# Substitutions in a minibinder against a Bacillales DUF2507 protein

The target was a DUF2507 domain-containing protein from Bacillales, possibly a single domain of it. Its binding site was mostly helical, with hydrophobic side chains bordered by polar and charged ones. All structures and binding effects described here were computed, not observed.

Target sequence: MSTTNTQNFPLFGYELIRDHVLSSVLGKNEEDILYWCGKELARKFPLYSMEEAVSFFQEAGWGELSIEKQSKDETFYTLTGDPEAMQFDKRCFRLESGFLAAQQEKISGFLTECYDEKKAKRGLVRFHVKWDLKDKL

Starting binder, 78 residues: MSSFDEFSPEQKRLAKLAIRILENPNIEGLAAIFENDEGIEAVKKSEHGKEVLRAILKNLEESGANPELAERIRRALQ

Structure prediction before any mutation:
Amino acid sequence: MSTTNTQNFPLFGYELIRDHVLSSVLGKNEEDILYWCGKELARKFPLYSMEEAVSFFQEAGWGELSIEKQSKDETFYTLTGDPEAMQFDKRCFRLESGFLAAQQEKISGFLTECYDEKKAKRGLVRFHVKWDLKDKL
Amino acid sequence: MSSFDEFSPEQKRLAKLAIRILENPNIEGLAAIFENDEGIEAVKKSEHGKEVLRAILKNLEESGANPELAERIRRALQ
Repeated sequence: MSTTNTQNFPLFGYELIRDHVLSSVLGKNEEDILYWCGKELARKFPLYSMEEAVSFFQEAGWGELSIEKQSKDETFYTLTGDPEAMQFDKRCFRLESGFLAAQQEKISGFLTECYDEKKAKRGLVRFHVKWDLKDKL
Repeated sequence: MSSFDEFSPEQKRLAKLAIRILENPNIEGLAAIFENDEGIEAVKKSEHGKEVLRAILKNLEESGANPELAERIRRALQ
């Protein structure tokens, strides 16, 4: 039995809402709904370039985003932050994935998807944003 | 890729609720998700849901922001 089996909940603010309220209410639908929510937030808060996503993540409390690698049809991002605030092993990062996919799609003009991979032991999430140069919008 | 049009009616309702919360994610803004008791019951049934509801209630009582929501949560915890 783990010595960390104590039930500690954040008492206030974003973490309570993001990691406990939304996950409880959305249940099995969390991944699909948060991906759509990320795209909807991108529509409501449009960026002019993907570099602006770094500032947006900081201002929204989503963490420290950095551009890892870029090519003609894909970009990789790394998300880091305070592990106590970010819940890397439990949080559903489909929200951030949907946001990045929709911003890239709007900026590039091509059909775009984003996949997230949690590296919880390293305290980071990797996002893979991929667009299809043959699917112009 | 998840399309809104492919969501069931219940999924569409949950998606609209989630986006309203995410646009302004604070405890006082939860009134929309808890407008009726269905949201409160969904949280209550989740793992550790009563502890989540107690944390929300404590915040509402300390702020005084939404006494009707606080009372509904208090009632659900009885």

The binder's first helix lay against target L22, L26, I33, W36, C37 and L41, while its later helices and loops reached target F12, H20, V21 and S24. Each variant carried two binder substitutions and was compared with the baseline, the best design up to that point, beginning with the starting binder.

1. The modeled complex suggested that F4→L with I19→V left binding about unchanged. Leucine in the N-terminal loop kept phenylalanine's contact with target W36. In helix 1, the shorter valine still met target W36, C37 and E40 but no longer reached L41, and binder L14 lost target I33. The baseline stayed.

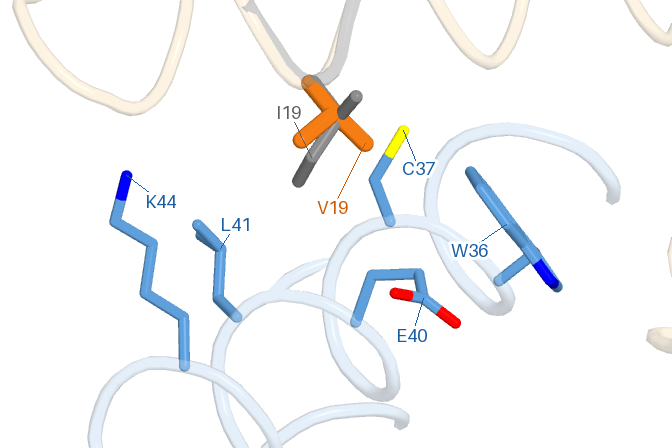
I19→V near target W36, C37, E40, L41 and K44, with the old side chain gray, the new one orange and target residues blue. These views use one predicted model apiece and draw its polar contacts as dashes; some don't hold up in repeat predictions, and the text doesn't count them.

2. With L22→K and I33→V, the target was predicted to be held far more weakly, and no reliable complex emerged. Binder L22 in helix 1 had nestled against target L22, C37 and L95, whereas binder I33 in helix 2 had no consistent contact. Burying a charge in that hydrophobic patch was the likelier cause.

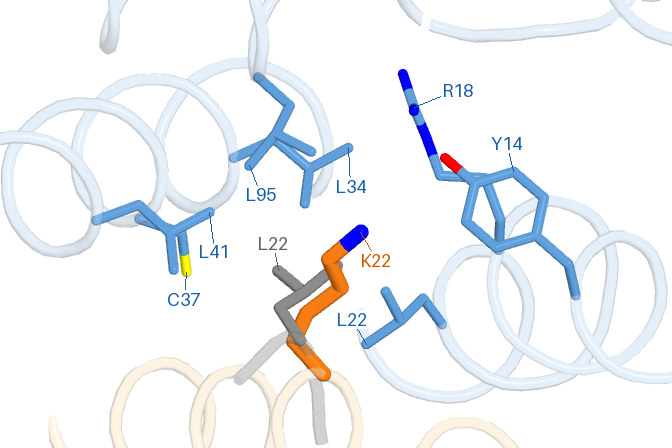
L22→K among target L22, C37, L41 and L95.

3. By the model's reckoning, the F4→M, E62→D variant bound about as well as the baseline and did not replace it. Methionine, like leucine, rested on target W36, suggesting that position 4 needed no aromatic ring. Position 62 in helix 4 had no lasting target contact with either acid.

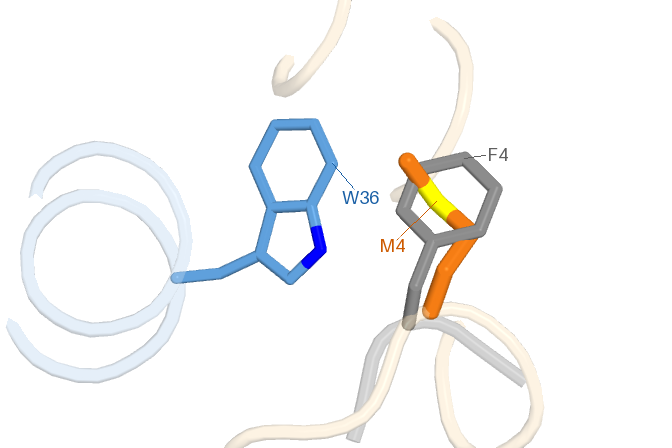
F4→M beside target W36.

4. Versus the baseline, S2→W with Q11→I was predicted to bind worse. Tryptophan in the N-terminal loop still touched target D32 but lost serine's hydrogen bond to it. Isoleucine in helix 1 traded glutamine's hydrogen bond to target N29 for nonpolar contact with N29 and I33. Either change might have suited this polar edge poorly.

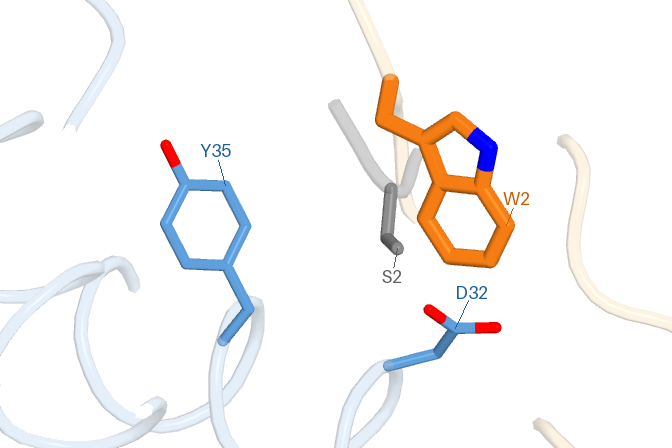
S2→W near target D32 and Y35.

5. The F4→L, A55→F variant showed roughly unchanged predicted binding and was set aside. Leucine again covered target W36. In helix 4, alanine had only grazed target L16, while phenylalanine lay against L16 and H20. Binder I27 also gained target F12, but binder E23 fitted less closely against target K44. The added contact brought no net benefit.

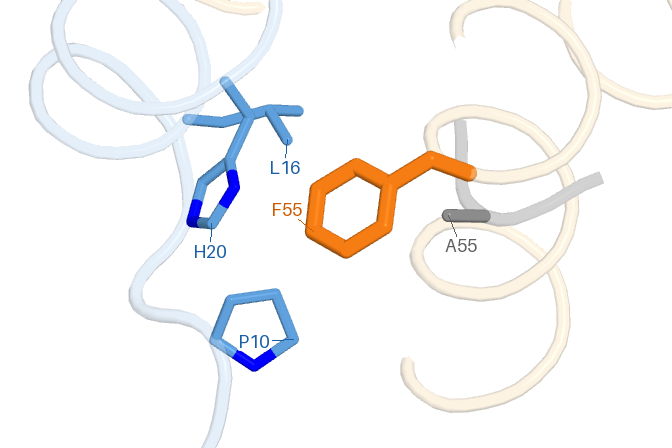
A55→F near target P10, L16 and H20, with the old binder laid onto the new pose.

6. Modeling suggested that F7→L with N26→G greatly loosened binding, leaving no trustworthy arrangement of the chains. Binder F7 had spanned target D32, I33 and W36, while binder N26 only brushed target I17. Losing the broad ring, or making the loop at position 26 more flexible, could have been responsible.

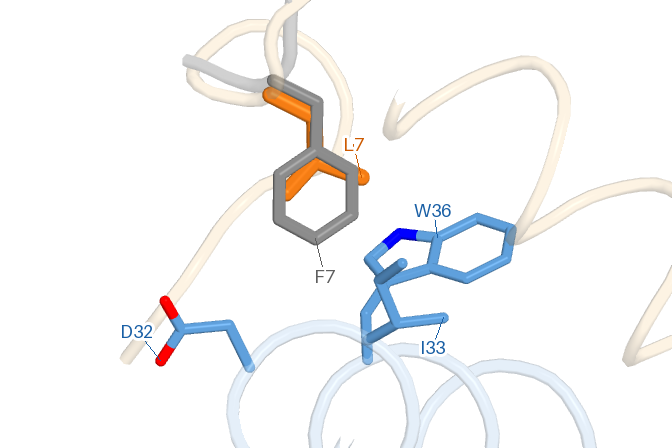
F7→L beside target D32, I33 and W36.

7. A15→L with A18→L was expected to hold the target far more weakly, and the complex could not be placed reliably. In helix 1, A15 had faced target I33 and W36, and A18 target L26. Enlarging both alanines at once may have crowded this close-fitting face, though neither was tested alone.

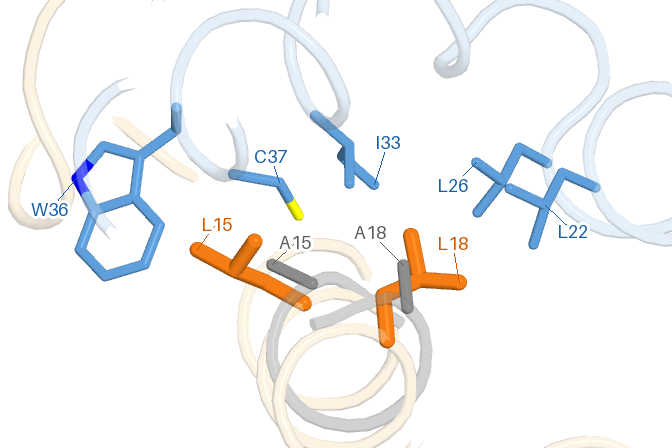
A15→L and A18→L near target L22, L26, I33, W36 and C37.

8. The model rated the Q11→L, E23→Y variant about equal to the baseline, which was retained. Leucine touched target N29 without glutamine's hydrogen bond. Tyrosine, at the end of helix 1, exchanged the salt bridge with target K44 for contact with L41 and K44. Neither polar interaction appeared indispensable, although the new nonpolar contacts may have compensated.

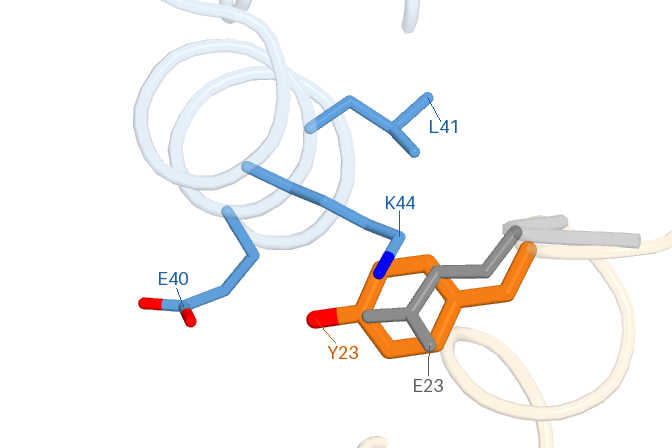
E23→Y near target E40, L41 and K44.

9. Against the baseline, I21→L with A42→L was predicted to bind better, and the pair was carried forward. Position 21 in helix 1 touched target L22 before and after. In helix 3, A42 had skimmed target S24 and V25, and leucine made no persistent contact. The contacts did not explain the gain, although leucine's strong preference for helices may have helped.

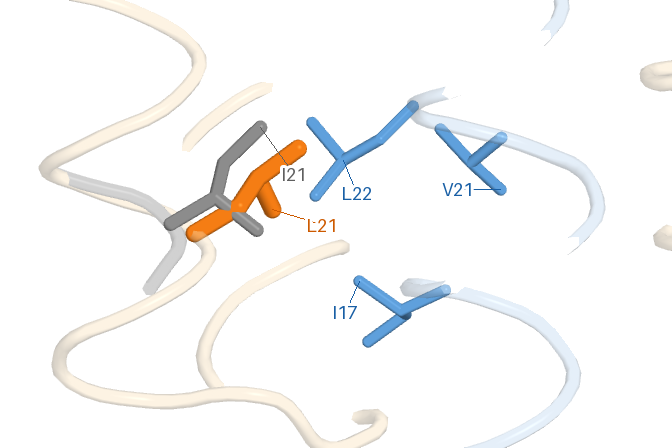
I21→L near target I17, V21 and L22.

10. The F7→V, N26→M variant showed sharply reduced predicted binding, with no dependable complex. Small, branched valine was unlikely to cover target D32, I33 and W36 as phenylalanine had. As in variant 6, however, binder N26 near target I17 also changed, so the two loop positions could not be judged separately.

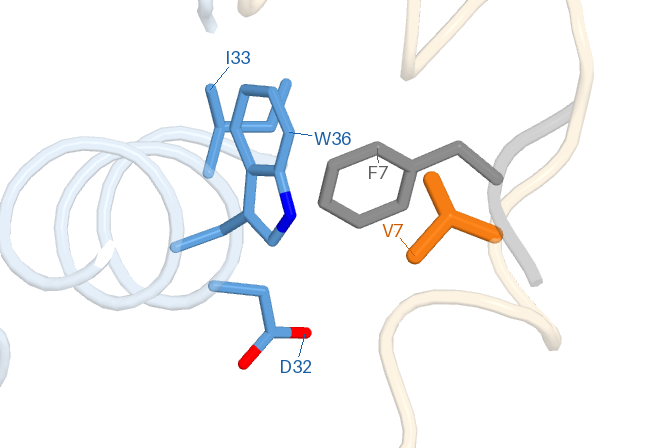
F7→V beside target D32, I33 and W36.

11. The modeled complex indicated that L21→F with S46→F loosened binding considerably. F21 reached target I17 and V21 as well as L22, and binder P25 gained a backbone hydrogen bond with target Y14. Loop residue F46, however, lost serine's hydrogen bond to target S24 and scarcely met V25. Binder I19 also lost target W36, and binder V52 lost target H20, suggesting that the rings disturbed the wider fit.

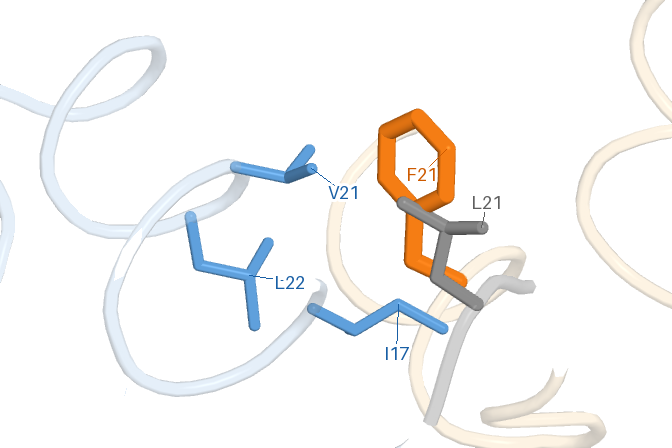
L21→F near target I17, V21 and L22.

12. With H48→D and G49→P, a weaker hold on the target was predicted. Loop residue H48 had formed a backbone hydrogen bond to target S24, which aspartate only grazed. Proline at the start of helix 4 lost glycine's faint contact with S24. Binder L14 and I56 gained contacts, but binder V43 lost target V25. The backbone here may have needed its original shape.

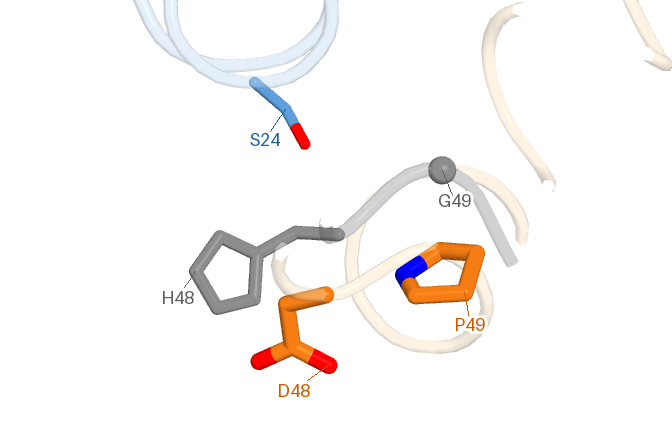
H48→D and G49→P beside target S24.

13. By the model's estimate, the A15→F, N26→Q variant was a weaker binder than the baseline. Phenylalanine extended beyond target I33 and W36 to C37 and E40, while position 26 still just brushed target I17. Neighboring contacts shifted, with binder I19 losing target W36 and binder V43 and V52 losing target V25 and V21, respectively. The ring may have displaced its neighbors.

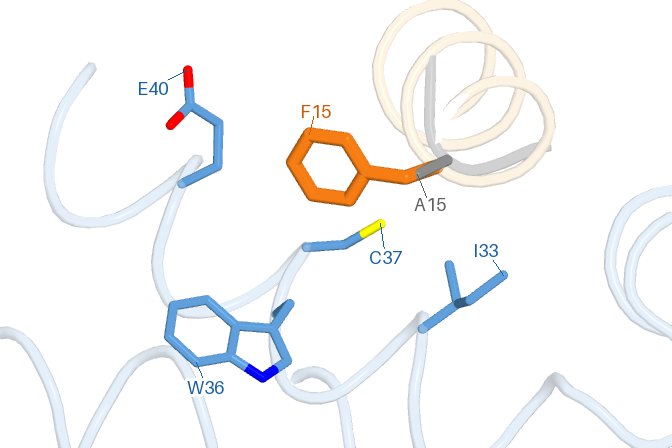
A15→F against target I33, W36, C37 and E40.

14. Versus the baseline, A15→L with G49→A was predicted to bind far worse, and no credible complex formed. Binder A15 had fitted against target I33 and W36, and binder G49 had lain lightly by target S24. Glycine permits backbone shapes that alanine and proline disfavor, which could connect this result with variant 12, but the leucine's share was unknown.

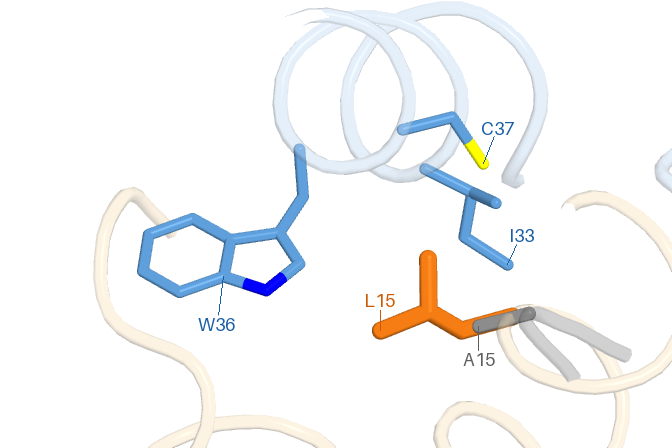
A15→L near target I33, W36 and C37.

15. The I19→L, G39→N variant showed improved predicted binding and became the baseline. Leucine kept isoleucine's contacts with target W36, C37, E40 and L41, and position 39 in helix 3 had no stable contact before or after. Binder L42 gained target V25, while binder L14 lost target I33. A subtle improvement in fit was plausible, but neither substitution could be credited alone.

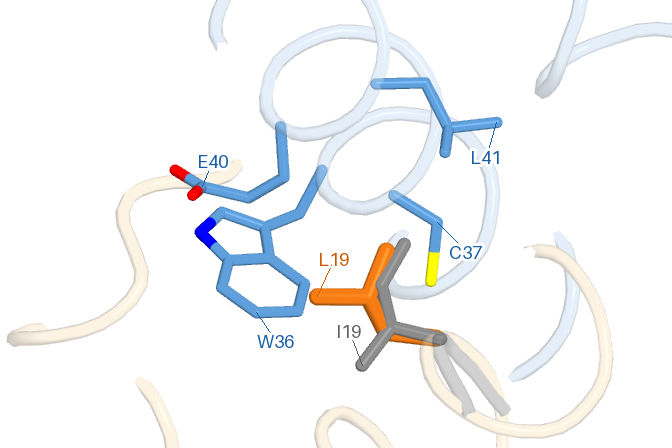
I19→L against target W36, C37, E40 and L41.

16. The model suggested that A15→L with A55→M made little difference to binding, so the baseline stood. L15 kept alanine's contacts with target I33 and W36, and M55 settled against target L16 and H20. Binder L14 regained target I33, while binder L19 lost target W36. Leucine could therefore fit at position 15, so the losses in variants 7 and 14 probably depended on the partner substitutions or the earlier baselines.

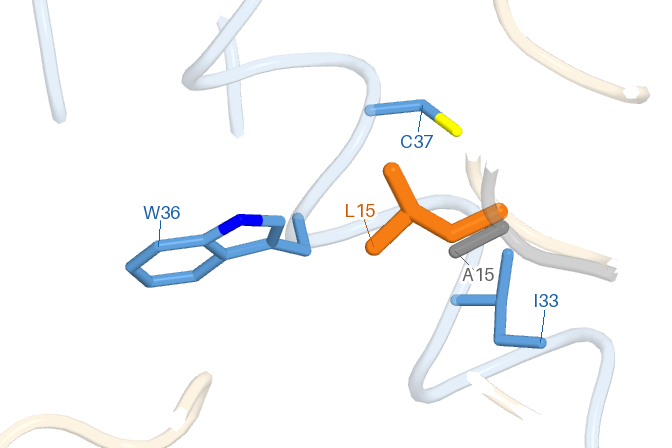
A15→L beside target I33, W36 and C37.

17. Q11→H with S46→Y was expected to hold the target much more weakly. Histidine preserved the hydrogen bond to target N29. Tyrosine gave up serine's hydrogen bond to target S24 and lay on V25, which binder L42 lost, while binder L30 gained target I17. Together with variant 11, this pointed to an aromatic ring at position 46 as the likely problem.

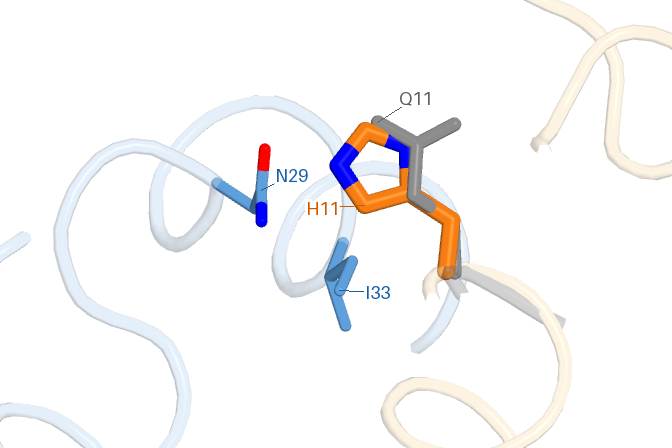
Q11→H near target N29 and I33.

The best design was variant 15, which combined I19→L, I21→L, G39→N and A42→L. It was predicted to bind far better than the starting binder, with a confidently modeled interface.

Final binder: MSSFDEFSPEQKRLAKLALRLLENPNIEGLAAIFENDENIELVKKSEHGKEVLRAILKNLEESGANPELAERIRRALQ

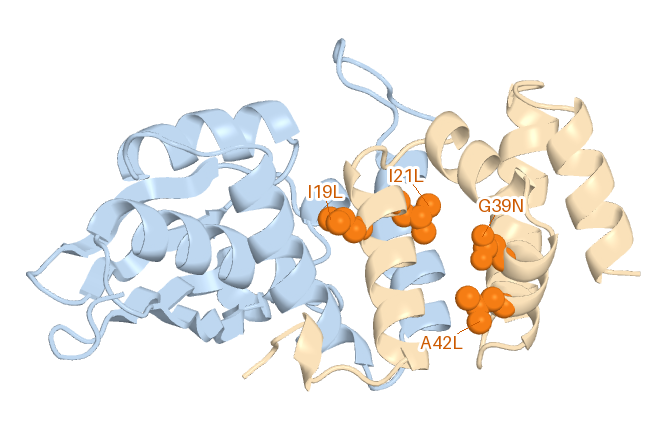
The whole final complex, with the target pale blue, the binder pale orange and side chains that differ from the start as orange spheres.

Against this target, the predictions favored a hydrophobic face on the binder's first helix: L19 against target W36, C37, E40 and L41, L21 against target I17 and L22, and L22 against target L22, C37 and L95. Alanine sufficed at binder positions 15 and 18, and F7 covered target D32, I33 and W36. Further along the binder, the favored design kept a small hydrogen-bonding S46 at target S24, with H48 and G49 intact, and placed L42 and V43 against target V25. Binder positions 4 and 55 accepted several nonpolar side chains, and the polar interactions at 11 and 23 appeared replaceable.

With the caveat that every substitution came paired, the predictions argued against a charge at binder position 22, shrinking F7 while changing N26, enlarging 15 and 18 together, aromatic rings at 15, 21 or 46, and replacing G49. They favored modest changes that preserved the existing fit over bulky additions that reached more of the target.